Changes to a nanobody against a bacterial response regulator

The target, a bacterial response regulator or one domain of it: MANLLVIDDEESIRFSFSKFLTAEGHKVLTAKDYREALTRMDEAEFELILADIFLGDGWGIDILREVMRRNLKTRVIIMTAYPSAETLQDSFRMHAVDYLVKPLKQDGLIHSVNKALQI

The starting nanobody: QVQLQESGGGLVQAGGSLRLSCAVSGSTVTIYMMGWYRQAPGKQREFVASIIIFGKTFYRDSVKGRFTISRDNAKNTVYLQMNSLKPEDTAVYYCNAKTSSGSGGGEPYDYWGQGTQVTVSS

Predicted starting complex, target first:
């Protein structure tokens, strides 16, 4: 069981990922954008954050920077529908533990989360 | 070095329109996201709108339907068309660009313009 945060602007993604990960025994909170994610991070600690790379008022790299700035042990998975070599490299340079391409199937999401939590 | 130059601010009556422009120069790195933020006196800077290189747009709820962000990729310029302006839209508007880190691994991922004043009178 882990405390997870899912950050994505699409309600369908927040709902489905929350459902899948709660069924695996995790406690899942969601945020629709960068500002709401910061509010969640102020209020709770998370073992893992899954962040869409494009959040409107920020991007997933800003979440990575915030974890570093706060000196947190939180692991971050970056997810995106718009993969590129540059954003992949930037994500890992900023210490993302994984970089996932949407859409994700339930099994793939669960596998990636389990792998990230073992790190 | 990425440089952002804003224009198009000014004084306008409530219900009126303004179009802000933000021109980007000096970039050799990919700009993935450009947007507009605003700050009224005594308040925190707040998100207004953004557009990613692939065309998807995002808006603060209070401006949806009134503001339209667009990008001219050939000119590396982003626009904010502001219609049906309200006194609460009064603020300094800042352009923002989020870029790749480039080969040197250097900061910043964020570049900001100098700001342009928008004043909406009753």
């Amino acid at each position: 069981m882990a405390n997870l945060l899912v950050i994505d602007d699409e309600e369908s993604i927040r709902f489905s990922f929350s459902k899948f990960l709660t069924a695996e025994g995790h406690k899942v909170l969601t945020a629709k954008d960068y500002r709401e994610a910061l509010t969640r991070m102020d209020e709770a600690e998370f073992e893992l954050i899954l962040a869409d790379i494009f959040l409107g008022d920020g991007w997933g790299i800003d979440i990575l920077r915030e974890v570093m700035r706060r000196n947190l042990k939180t692991r971050v998975i970056i997810m995106t529908a718009y993969p590129s070599a540059e954003t992949l490299q930037d994500s890992f340079r900023m210490h993302a533990v994984d970089y996932l391409v949407k859409p994700l199937k339930q099994d793939g999401l669960i596998h990636s989360v389990n792998k990230a939590l073992q790190i | 070095q990425v440089q952002l130059q804003e224009s198009g601010g000014g004084l306008v009556q409530a219900g009126g329109s303004l179009r802000l422009s933000c021109a980007v120069s000096g970039s050799t790195v990919t700009i993935y996201m450009m947007g507009w933020y605003r700050q009224a006196p005594g308040k925190q800077r707040e998100f207004v709108a953004s557009i990613i290189i692939f065309g998807k747009t995002f808006y603060r709820d209070s401006v949806k339907g009134r503001f339209t962000i667009s990008r001219d990729n050939a000119k590396n310029t982003v626009y904010l068309q502001m219609n049906s302006l309200k006194p609460e839209d009064t603020a300094v508007y800042y352009c923002n660009a989020k870029t790749s880190s480039g080969s040197g691994g250097g900061e910043p991922y964020d570049y900001w313009g100098q700001g342009t004043q928008v004043t909406v009178s009753s």

The site combined target loops (Asp9, Glu10, Phe54 through Trp59, and Tyr82) with helical residues including Asp62, Arg65, Glu86, Asp90 and Arg93. It offered aromatic rings, exposed backbone and many charges.

All structures and effects on binding here are computed predictions, and none was measured. Each variant made one change to the reference, meaning the best design up to that point. Numbering runs sequentially along each chain and follows no antibody scheme.

1. Changing lysine 98 to phenylalanine in CDR3 greatly decreased predicted affinity. The lysine had lain against target Gly58 and Trp59 and formed a salt bridge with Asp62. The variant could not be placed reliably, perhaps because a rigid ring suited this spot less than a flexible, charged chain.

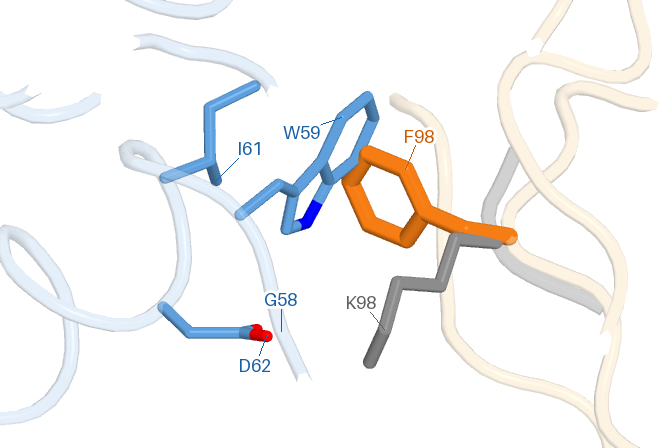
Lysine 98 to phenylalanine, overlaid on the reference pose near target Gly58, Trp59, Ile61 and Asp62, with the old side chain gray, the new one orange and target residues blue. The close-ups each come from a single predicted structure, whose polar contacts are dashed; a bond that most other predictions lack is treated as absent in the text.

2. Tyrosine 32 to serine, in CDR1, was predicted to be very damaging. The tyrosine had packed against target Phe54, Trp59, Glu86 and Thr87 and hydrogen-bonded to Ser84 and Glu86. Serine reached only Trp59, the binder shifted, and its Ser101 lost its hydrogen bonds to target Asp90. The large ring probably helped seat the nanobody.

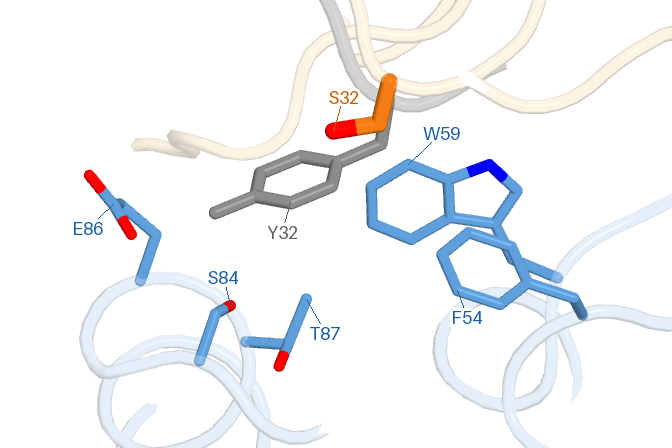
Tyrosine 32 to serine, with target Phe54, Trp59, Ser84, Glu86 and Thr87.

3. With lysine 98 changed to isoleucine, the nanobody was predicted to bind more weakly. It adopted another pose, in which isoleucine met target Phe92 and Arg93 instead of Gly58, Trp59 and Asp62. Neither hydrophobic replacement had preserved the original arrangement, suggesting that lysine's shape or polar tip mattered.

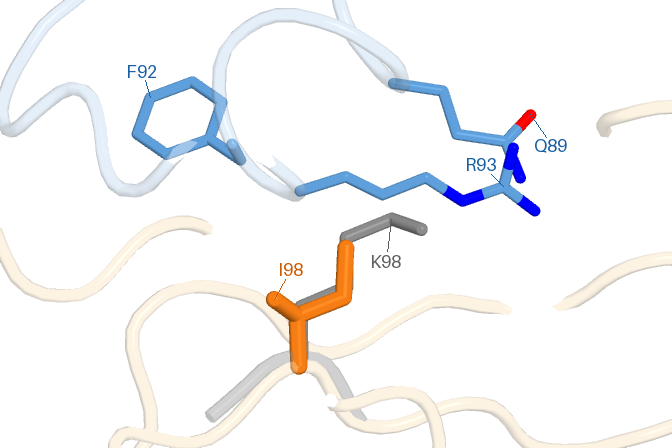
Lysine 98 to isoleucine, with the old binder overlaid on the new pose near target Gln89, Phe92 and Arg93.

4. Predicted affinity fell sharply when isoleucine 52 in CDR2 was changed to tyrosine. Isoleucine had rested against target Phe54 and Tyr82. Tyrosine still touched Phe54 and added hydrogen bonds to the target backbone from Phe54 to Gly56, but the Tyr82 contact disappeared, as did the packing of binder Met33 on target Gly56. The new bonds apparently could not make up for a poorer fit.

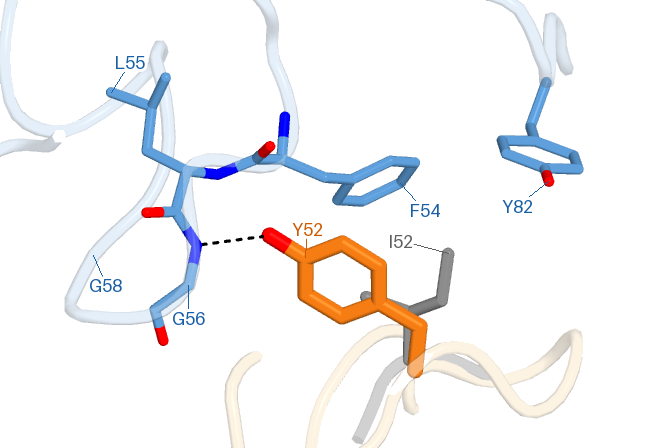
Isoleucine 52 to tyrosine, with target Phe54, Leu55, Gly56 and Tyr82.

5. Serine 50 to threonine, in CDR2, was predicted to be very harmful. Serine had hydrogen-bonded to the backbone of target Gly56, and the variant had no dependable pose. Threonine also carries a hydroxyl, so its extra methyl group may have crowded this close approach.

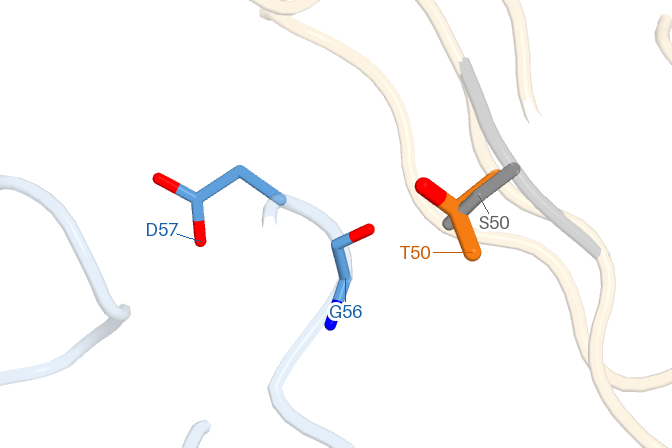
Serine 50 to threonine, overlaid on the reference pose near target Gly56 and Asp57.

6. Changing tyrosine 32 to threonine led to much weaker predicted binding. The nanobody docked differently, with threonine against target Phe92, away from the tyrosine's partners around Trp59 and Glu86. As with serine, a hydroxyl on a short side chain seemed unable to stand in for the ring.

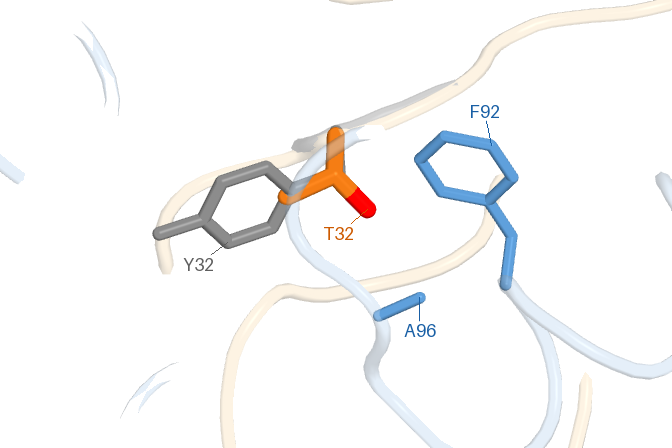
Tyrosine 32 to threonine, with the old binder overlaid on the new pose near target Phe92 and Ala96.

7. Serine 103 to glycine, in CDR3, increased predicted affinity, and this variant became the reference. Neither residue made lasting contact with the target, so the contacts did not explain the gain. Glycine permits unusual backbone angles and may have let the loop settle more comfortably.

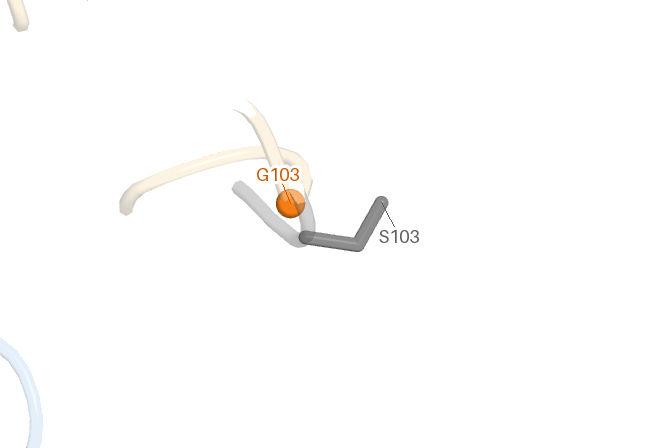
Serine 103 to glycine, with no target residue near enough to draw.

8. Phenylalanine 58 to tyrosine, in CDR2, was predicted to be advantageous and joined Gly103 in the reference. The ring kept its packing against target Asp9, Leu55 and Gly56, while also touching target Phe54 and hydrogen-bonding to its backbone. Binder Phe54 gained a contact with that same target residue. The added hydroxyl probably helped by finding a partner without costing any of the ring's packing.

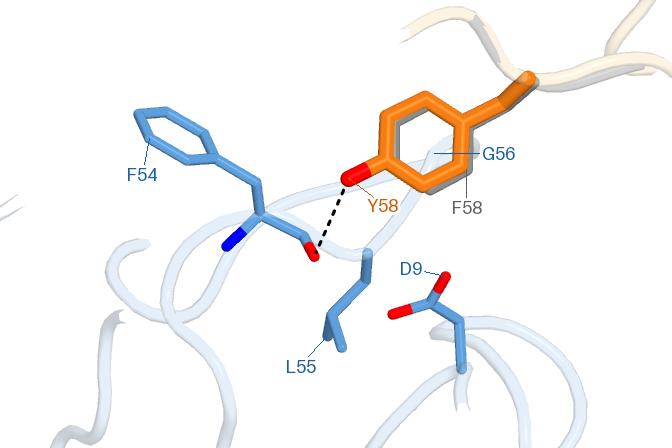
Phenylalanine 58 to tyrosine, with target Asp9, Phe54, Leu55 and Gly56.

9. Changing aspartate 110 to histidine in CDR3 left predicted affinity about the same, and the reference stood. Aspartate had sat near the like-charged target Asp62. Histidine hydrogen-bonded to Asp62 and Trp59 and packed against the latter, but binder Lys98 lost its salt bridge to Asp62. The gains and the loss may have cancelled.

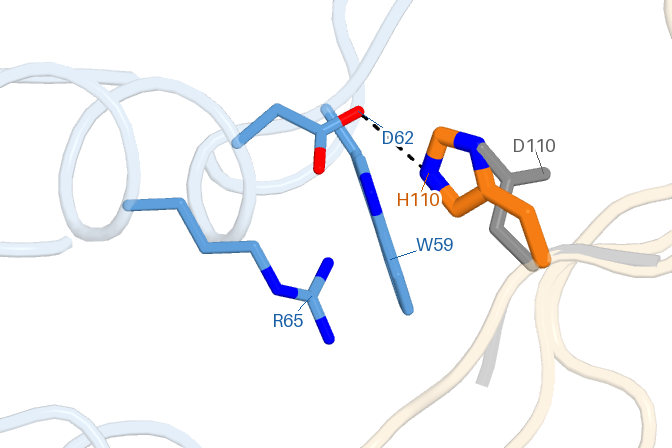
Aspartate 110 to histidine, with target Trp59, Asp62 and Arg65.

10. Proline 108 to leucine, in CDR3, was predicted to be harmful. In the reference, proline nestled among target Trp59, Ile61, Asp90 and Met94, and its backbone hydrogen-bonded to Arg65. Leucine held no steady contact, although binder Ser100 gained packing against target Glu86. Proline's compact ring likely both filled the space and shaped the loop.

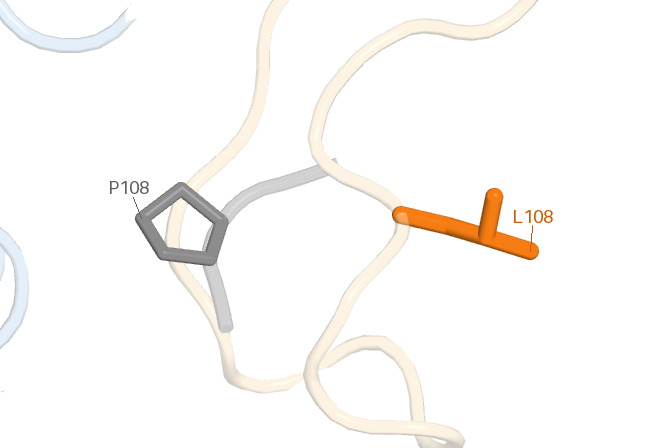
Proline 108 to leucine, with the old binder overlaid on the new pose and no target residue near enough to draw.

11. Glycine 106 to arginine, in CDR3, was predicted to be harmless but no better, so it was not kept. Glycine had only grazed target Arg93, and arginine found no consistent partner, presumably pointing into solvent. Binder Ser100 again picked up packing against target Glu86, with no evident benefit.

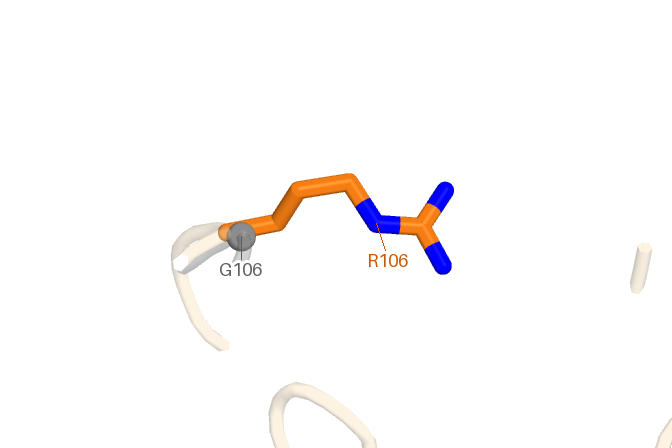
Glycine 106 to arginine, with no target residue near enough to draw.

12. Lysine 98 to phenylalanine, now in the reference carrying Gly103 and Tyr58, was predicted to bind far more weakly. The ring touched target Trp59 but lost Gly58 and the Asp62 salt bridge. The pose shifted, and binder Ser101 lost a hydrogen bond to target Arg93. Contact with the tryptophan alone seemed insufficient to hold CDR3 in place.

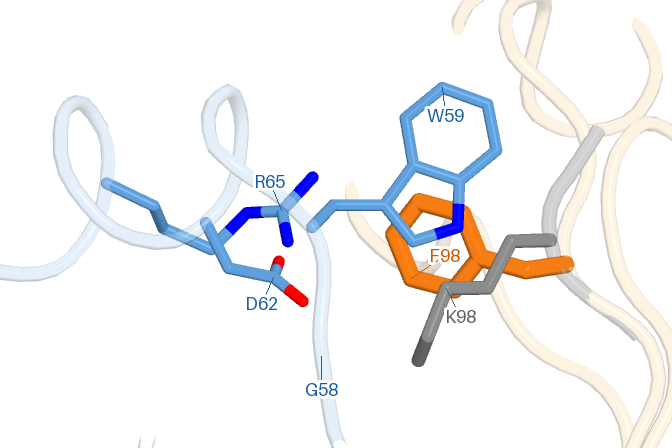
Lysine 98 to phenylalanine, with target Gly58, Trp59, Asp62 and Arg65.

13. Changing lysine 56 to arginine in CDR2 caused a large drop in predicted affinity. Lysine had formed a salt bridge with target Asp9, whereas the variant had no convincing placement. Since the charge was preserved, arginine's broader, flat tip may have been the obstacle.

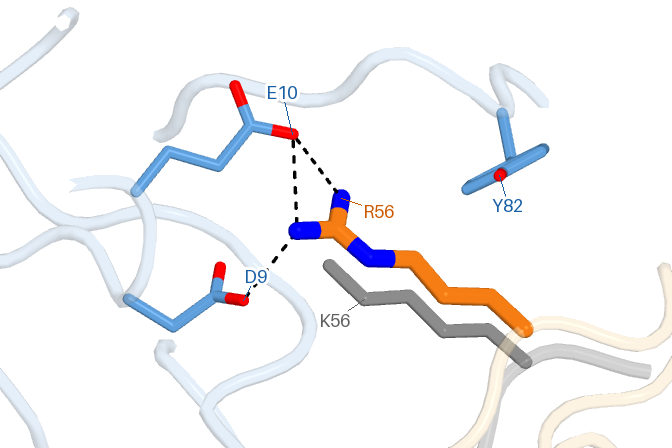
Lysine 56 to arginine, with target Asp9, Glu10 and Tyr82.

14. Serine 50 to tyrosine was predicted to be severely damaging. No trustworthy pose emerged for the variant. Together with the threonine result, this suggested that there was little spare room where serine bonded to the backbone of target Gly56.

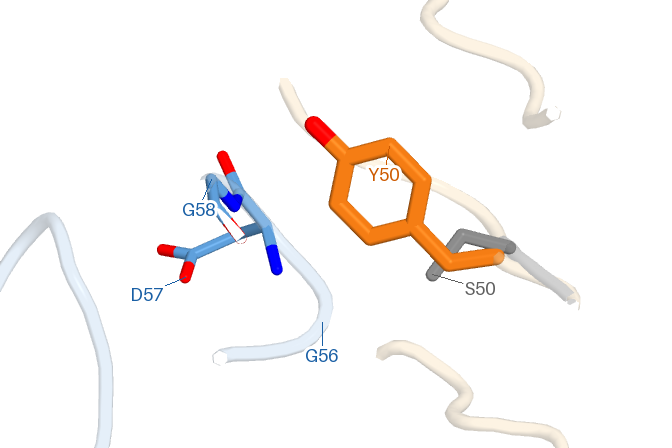
Serine 50 to tyrosine, overlaid on the reference pose near target Gly56, Asp57 and Gly58.

15. Predicted affinity decreased with glycine 105 changed to tryptophan in CDR3. Both residues merely brushed target Arg93, so the contacts left the loss unexplained. Tryptophan may have restricted the loop while burying little of its own surface.

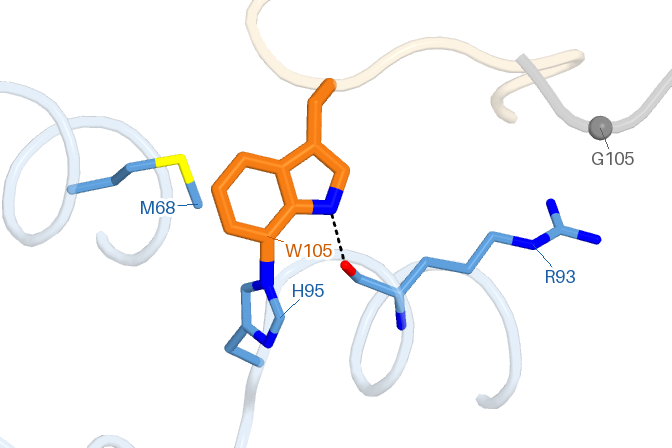
Glycine 105 to tryptophan, with the old binder overlaid on the new pose near target Met68, Arg93 and His95.

16. Tyrosine 58 to aspartate was predicted to weaken binding greatly, and the variant's position on the target was uncertain. The change removed the ring that had covered target Asp9 and Phe54 through Gly56, along with its hydrogen bond to the Phe54 backbone. A negative charge near target Asp9 and Asp57 may have added repulsion.

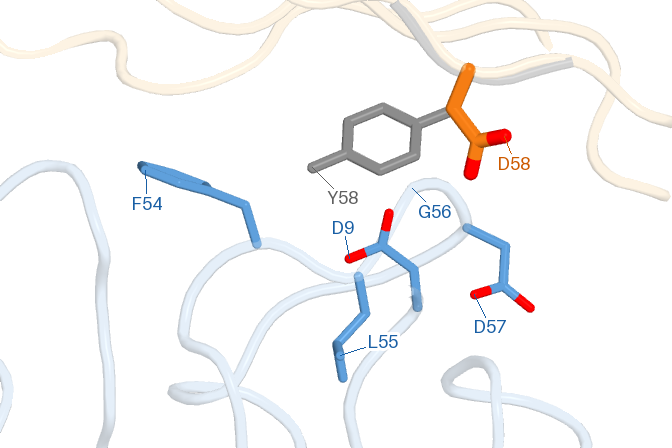
Tyrosine 58 to aspartate, overlaid on the reference pose near target Asp9, Phe54, Leu55, Gly56 and Asp57.

17. With phenylalanine 54 changed to glutamine in CDR2, the nanobody was predicted to bind more tightly, and the change was kept. The ring had touched target Phe54 and Tyr82, while glutamine touched only Tyr82. Binder Asp110 gained a hydrogen bond to target Trp59, but binder Lys98 lost its salt bridge to Asp62 and binder Ser101 its bond to Arg93. These contacts did not clearly explain the gain, though a polar side chain may have suited this spot better.

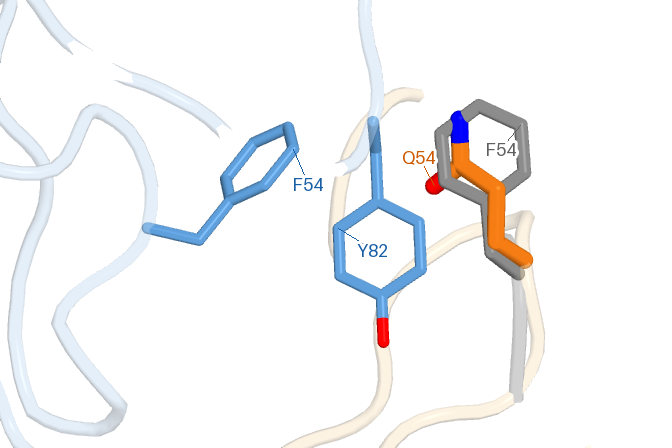
Phenylalanine 54 to glutamine, with target Phe54 and Tyr82.

The best design combined serine 103 to glycine, phenylalanine 58 to tyrosine and phenylalanine 54 to glutamine. It had a confidently modelled interface and was predicted to bind much more tightly than the starting nanobody.

Its sequence: QVQLQESGGGLVQAGGSLRLSCAVSGSTVTIYMMGWYRQAPGKQREFVASIIIQGKTYYRDSVKGRFTISRDNAKNTVYLQMNSLKPEDTAVYYCNAKTSSGGGGGEPYDYWGQGTQVTVSS

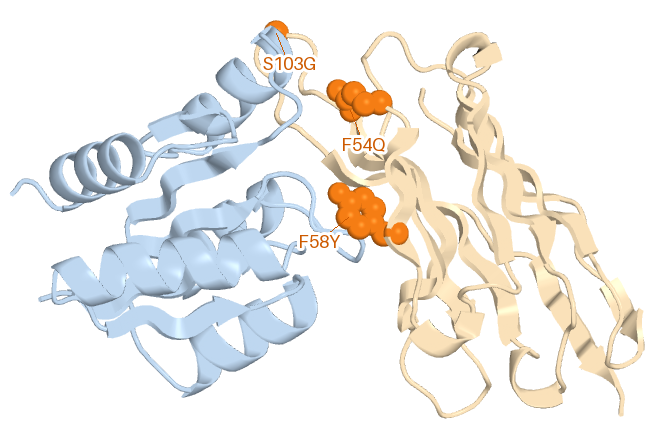
The final complex, with the target pale blue, the binder pale orange and the changed side chains as orange spheres.

Against this target, the predictions favored a close fit around the loop from Phe54 to Trp59. On the binder, that meant the large ring of Tyr32 between this loop and target Glu86, a small Ser50 against the loop's backbone, a compact Ile52, and Tyr58 supplying both packing and a hydrogen bond. Binder position 54 did better with glutamine than with phenylalanine.

The predictions also favored lysine at binder position 56, beside target Asp9 and Glu10, and at 98, along target Trp59. The best design lacked the Lys98 salt bridge, so that bond alone probably did not explain the preference. In CDR3, Pro108 provided packing, glycine was preferred at 103 and 105, and 106 and 110 each tolerated a replacement.

The changes to avoid, by these predictions, were small side chains at binder position 32, added bulk at 50, 52 or 105, arginine at 56, an acid at 58, hydrophobic replacements at 98, and leucine at 108.